Designing a minibinder against a bacterial N-acetyltransferase domain protein

A proline in one of the target's helices offers its nonpolar ring as a resting place for a binder helix. The target is an N-acetyltransferase domain-containing protein from Gammaproteobacteria, and the binder has 66 residues, forming three helices after an N-terminal loop. All structures and binding effects here are computed, and none has been tested experimentally.

Target sequence: MVNENIVIRLAQDVDIPEVKQLLERYHAKNLAGEPRANGFVTTDMTEQQLSELSSAESGVVIAVDRSCDKVIGLLLGGSWEFLSPWPMFKYMASILNEYRYQGKKLDAASSYQYGPICVAEEYRGQGVGELLLEYQRKVFAPRYPVIVTFVNVLNPRSYAFHTRNQFEDVGFFNFNGNKYHMMALPTS

Starting binder: MEIMGEEELDELLREDRGEGEEEYLREALEDLRELIAGTKDPERRRAHEEAYRVVERLYRKYFEND

This is the structural model for those sequences.
Amino acid sequence: MVNENIVIRLAQDVDIPEVKQLLERYHAKNLAGEPRANGFVTTDMTEQQLSELSSAESGVVIAVDRSCDKVIGLLLGGSWEFLSPWPMFKYMASILNEYRYQGKKLDAASSYQYGPICVAEEYRGQGVGELLLEYQRKVFAPRYPVIVTFVNVLNPRSYAFHTRNQFEDVGFFNFNGNKYHMMALPTS
Amino acid sequence: MEIMGEEELDELLREDRGEGEEEYLREALEDLRELIAGTKDPERRRAHEEAYRVVERLYRKYFEND
């Protein structure tokens, strides 16, 4: 019953201000307050960058509650090339070949970077995160066979979500004093 | 997604120690206990144990009173 109003789709330009607001709501710098259960976003994207990710790569998937027309969930994804202006993603791309997934080395040509994933607190526990993931997988499957993401070792809730959704922990890396799990999943 | 590193989290907690921050740390400790108990791989289990010690230290520093 609760999920019948939830629609998963690609963002359009009109949605981008709401996507930005939701990202800011769950940004790491806002640890206090309501948005804690799924971890916090550390990537800072402008509305223009979100619009470019959406238009160029179909990289902004949203969940909308049609009963009130609000964006209540999002999942970003992008190529390593698009994300290279961010030092974290540039670094990750440079070390991919040190990791193996299903017997093959990871590399930037055969994978994309998944995340962040955010679901508004009042909609959690209803399978929205899983729907966002499945939608993004379909969108990216023609282009990339492997999904790559990272989870801070201090964020066990996110780790549990991703392992429950079949991501494999392929190893560790450090960046700017933080330790992360690198995780992978087949796109299809 | 990811959370701030230990230094950034420590800085945030120094400035803001409300019920939300305490609840977040308590939930993380609980989640880490479950991961430690359920992880067979020694390297991954050790990483969860290290994370537990970090979160526990911060919880004690800012929210455990006498």

Initially, the binder's loop reaches target P116, F150 and N152, its second helix covers that proline, P156, and its third lies along L154, D169 and F172. Each candidate mutates the running best, which begins as this design.

1. E2K, L12Q, L35F and V54M greatly reduce predicted binding. The original residues touch target N152, L31, P156/Y159 and L154, respectively. The mutant cannot be placed reliably, so its contacts offer no explanation.

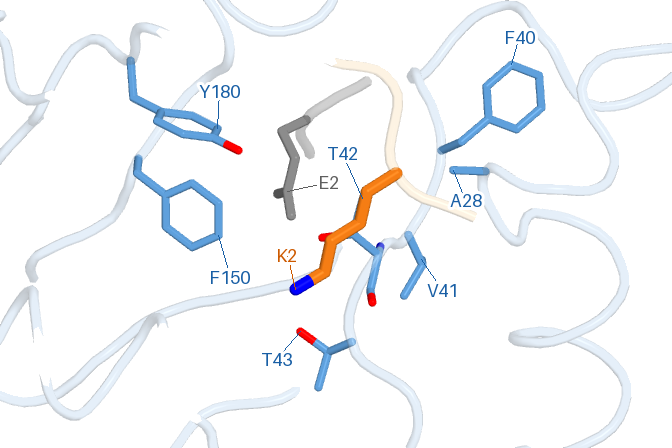
E2K overlaid on the earlier pose near target T42 and F150, with the old side chain gray, the new orange and target residues blue. Dashes in these pictures mark polar contacts in a single prediction; the text goes by what most predictions agree on, which may be fewer bonds.

2. With I3T, E6V, E27D and R44K, the predicted effect is negative. The smaller T3 loses target F40, and K44 loses the salt bridge to target D169, while D27 preserves the one to target R157. Either loss may contribute.

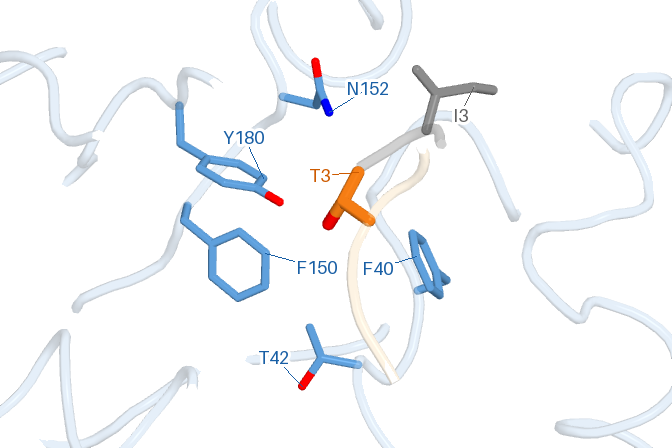
I3T near target F40 and N152, with the old binder overlaid on the new pose.

3. I3G and A51S are predicted to diminish binding. Nonpolar contacts with target F40, N152 and L154 give way to hydrogen bonds with F40, N152 and V153. These bonds may not repay the lost packing.

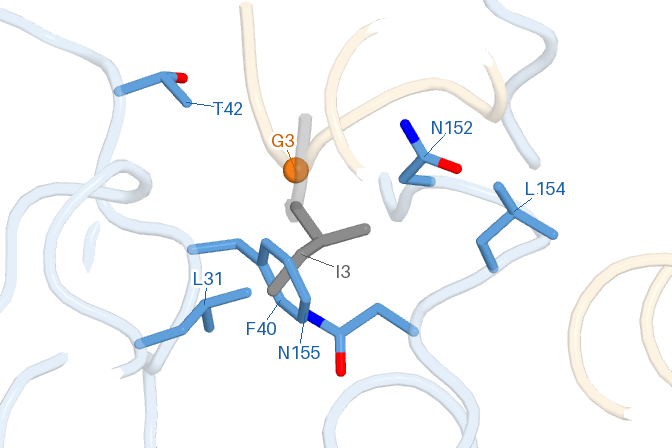
I3G beside target F40 and N152.

4. M1S, M4W, E23Q and E43L make binding much less likely, by the model. Binder M1 lies against target G115, P116 and F150, whereas the short serine only grazes that pocket. The bulky W4 also moves from target A28 to N30 and L31, so either loop mutation could be responsible.

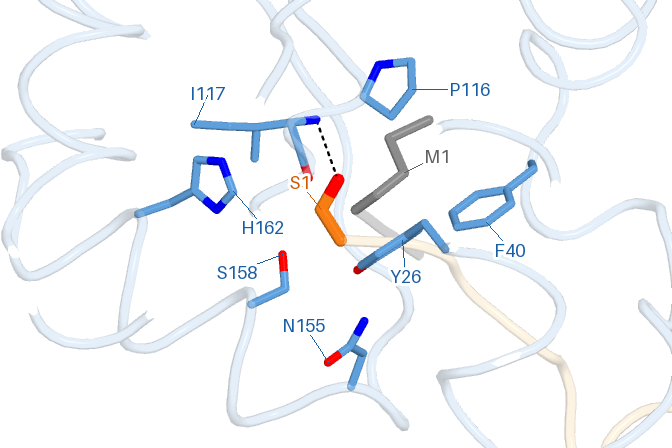
M1S near target P116 and S158.

5. Predicted binding falls sharply with R44E and V55I. In the third helix, a salt bridge to target D169 becomes a close approach of negative charges. Binder position 55 hardly reaches target L154 either way, making repulsion the likelier cause.

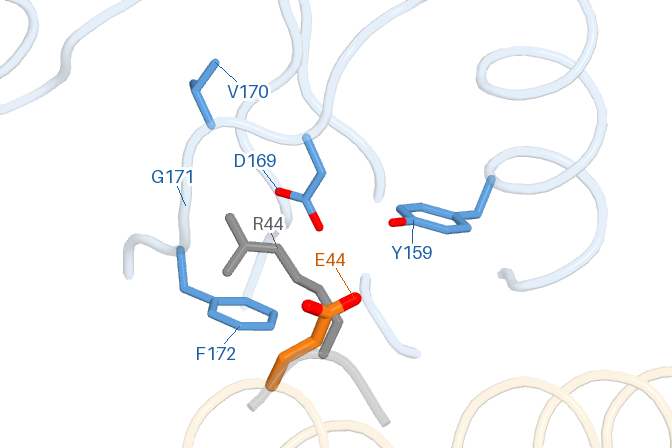
R44E beside target D169 and F172.

6. L35W and E43Y have a strongly negative predicted effect. Binder L35 sits against target P156 and Y159, and binder E43 against F172. Large aromatic rings might crowd these surfaces, but there is no dependable pose to confirm it.

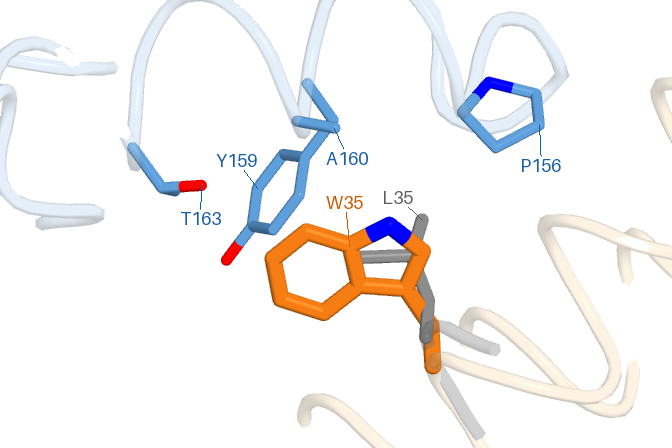
L35W near target P156 and Y159.

7. For E21K and Y24A, predicted binding is reduced. Both original second-helix residues lean on target L31; the lysine only brushes it, and the alanine makes no lasting contact. Binder M1 also loses target F150, so thinner packing is a plausible cause.

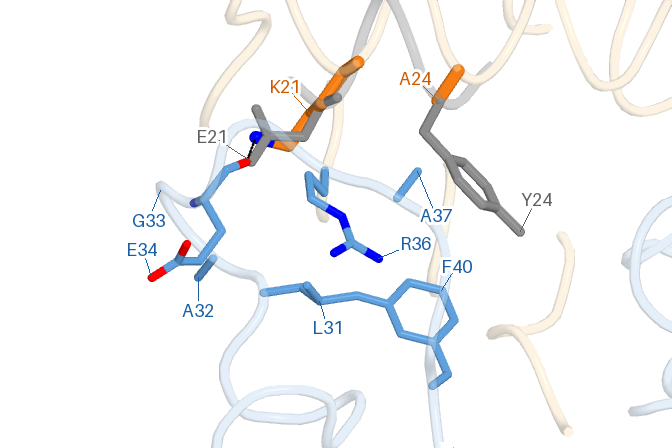
Y24A and E21K near target L31 and G33.

8. M1I, E2S, E43R and R44L are predicted to diminish binding severely. The binder shifts, I1 leaves the pocket around target P116, and S2 loses target N152. L44 touches target F172 but cannot pair with D169's charge. Disrupting both regions probably adds up.

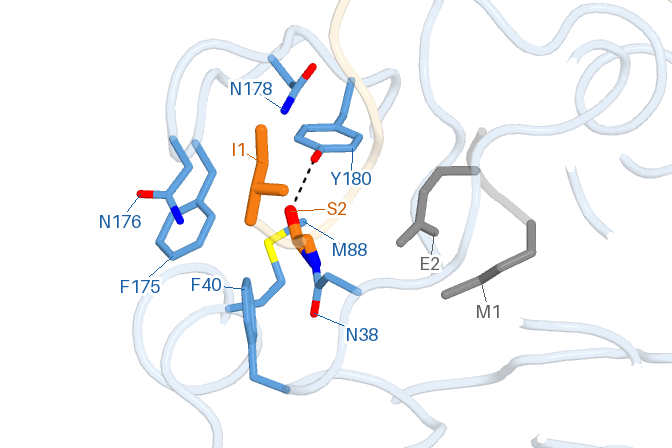
E2S and M1I near target N38 and F40, with the old binder overlaid on the new pose.

9. With E2Q, I3G, E21N and A28T, predicted binding is improved. Where E2 simply rests on target N152, Q2 hydrogen-bonds to target T42 and T43, lies against F150 and pairs backbones with N152. Its neutral amide can both donate and accept hydrogen bonds, which likely suits the threonines. G3 and N21 make only glancing contact, and T28 stays on target P156. I3G also appears in candidate 3, so it does not guarantee a gain. All four mutations enter the running best.

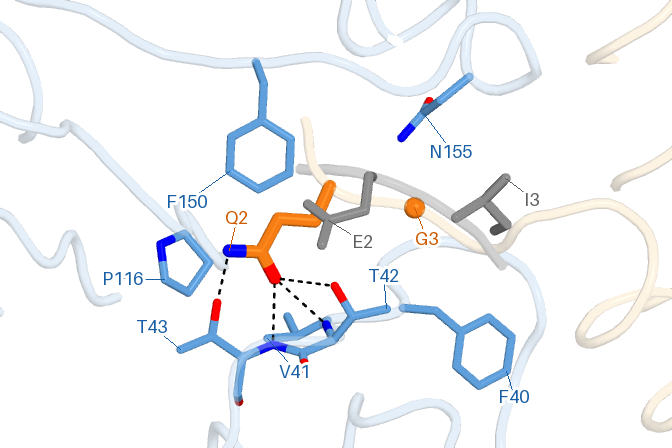
E2Q and I3G beside target F40, T42 and T43.

10. G5S, E15I, Y24A and R44V leave the design less likely to bind, by the model. V44 gives up the salt bridge and hydrogen bond to target D169, and binder M1 loses its backbone bond to target N152. New contacts, including binder H48 with target H181, apparently do not compensate.

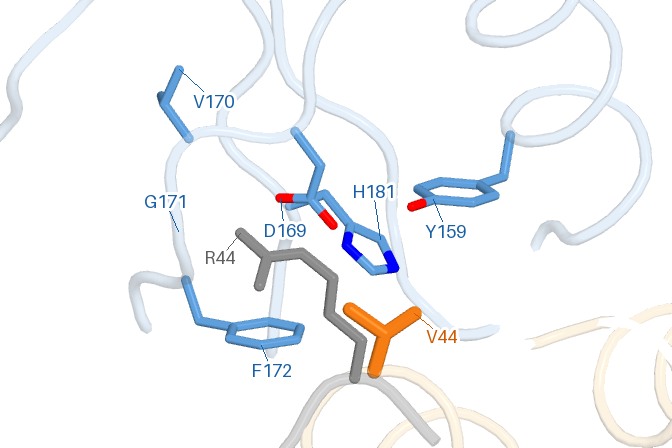
R44V near target D169 and H181.

11. The predicted effect of M1L and G3S is negative. Leucine is nonpolar like methionine, yet fails to hold target Y114, G115 and P116, and binder Q2 loses bonds to the backbone of target T42 and N152. Leucine's branching or the loss of glycine's flexibility may unseat the loop.

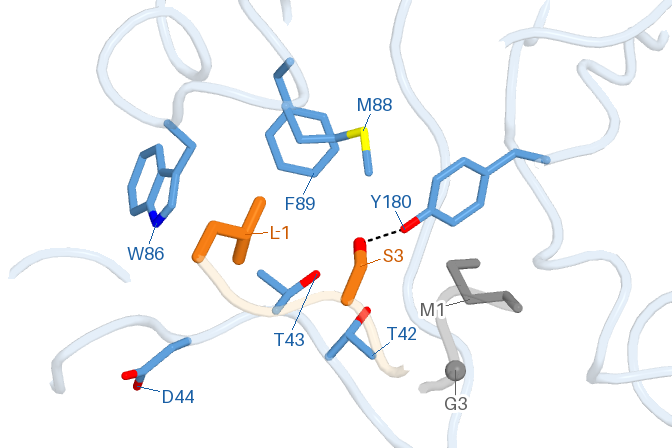
M1L and G3S near target T42 and Y180, with the old binder overlaid on the new pose.

12. Q2F and G5V reduce predicted binding by a wide margin. A phenyl ring cannot reproduce glutamine's hydrogen bonds to target T42 and T43, and neighboring M1 loses target G115, P116 and N152. V5 gains contact with target N178, seemingly a poor exchange.

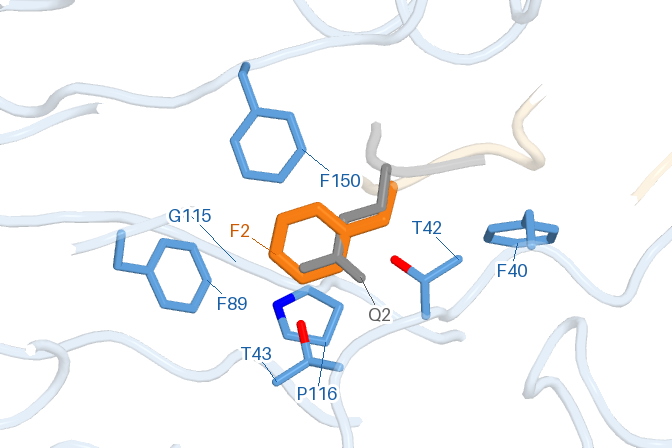
Q2F near target T42, T43 and F150.

13. After G3P, M4F, E11A and R44I, predicted binding is essentially unchanged, and the running best is kept. In a shifted pose, I44 lacks the salt bridge to target D169, and binder Q2 loses its bonds to target T42. F4 lies against target R36 and F40, which may offset these losses. The salt bridge thus appears dispensable in some settings.

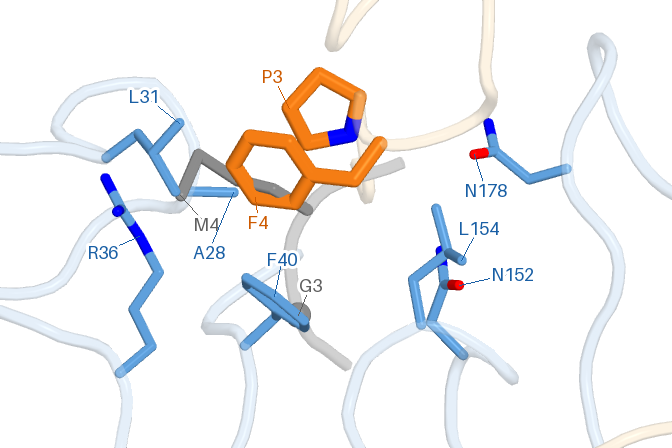
M4F and G3P near target R36 and F40.

14. Q2E, N21E, A47E and H48D are predicted to diminish binding. E2 bonds to target H27 and T43 but loses T42 and N152. Although D48 forms a salt bridge with target K179, the binder shifts and its T28 and D31 leave target P156. The added acids may favor a poorer placement.

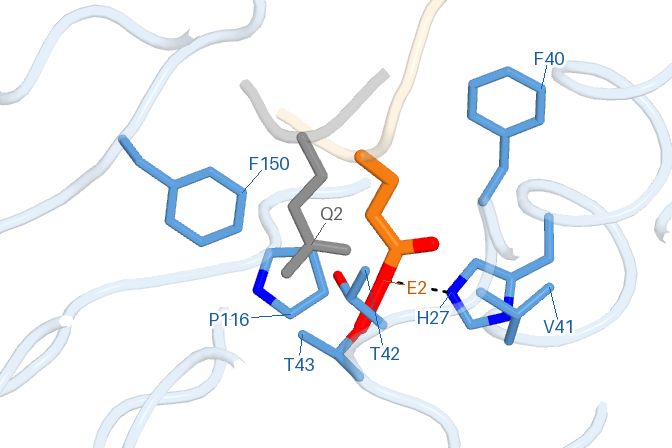
Q2E near target H27, T42 and T43.

15. With Q2W and E43I, the model finds binding less likely. I43 retains contact with target F172, while W2 merely skims target N152 and N155. Losing glutamine's hydrogen bonds is the more probable cause.

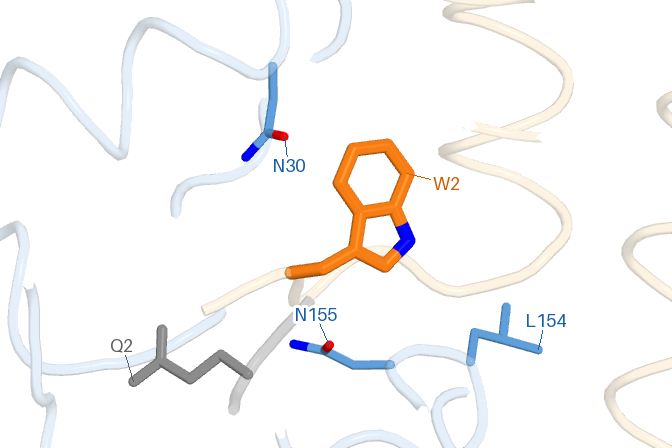
Q2W near target L154 and N155, with the old binder overlaid on the new pose.

16. M1N and E23R are predicted to boost binding. N1 trades methionine's contacts with target Y114, G115 and P116 for hydrogen bonds to T149 and the F150 backbone, plus contact with H162, while keeping its backbone bond to N152. R23, like E23, has no stable target partner, so the small amide probably explains the gain by satisfying polar groups in the pocket. Both mutations are carried forward.

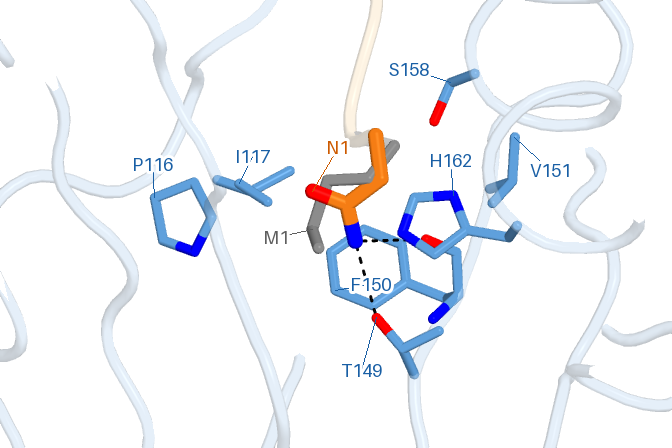
M1N beside target T149, F150 and H162.

Candidate 16 is the best design overall, combining M1N, E2Q, I3G, E21N, E23R and A28T. Its predicted binding is greatly improved over the start, and its interface is modelled with confidence.

Final binder: NQGMGEEELDELLREDRGEGNERYLRETLEDLRELIAGTKDPERRRAHEEAYRVVERLYRKYFEND

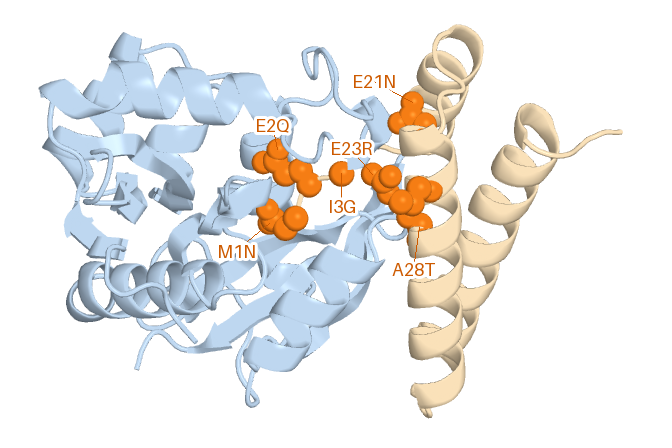
The final complex, with the target pale blue, the binder pale orange and side chains that differ from the start as orange spheres.

The predictions favor a binder loop with neutral amides at its tip: asparagine at position 1 for target T149 and F150, and glutamine at position 2 for target T42 and T43. Both pair backbones with target N152, while binder G3 does so with target F40.

Along the helices, the favored design keeps binder T28, L32 and L35 around target P156, and acids at positions 27 and 31 for target R157. Compact nonpolar residues at 47, 51 and 54 meet target F172, V153 and L154, and binder R44 pairs with target D169.

The predictions disfavor aromatic or acidic residues at position 2, serine or branched nonpolar residues at 1, an acid at 44 and, less certainly, aromatic rings at 35. Because every candidate combines mutations, each of these preferences remains an inference.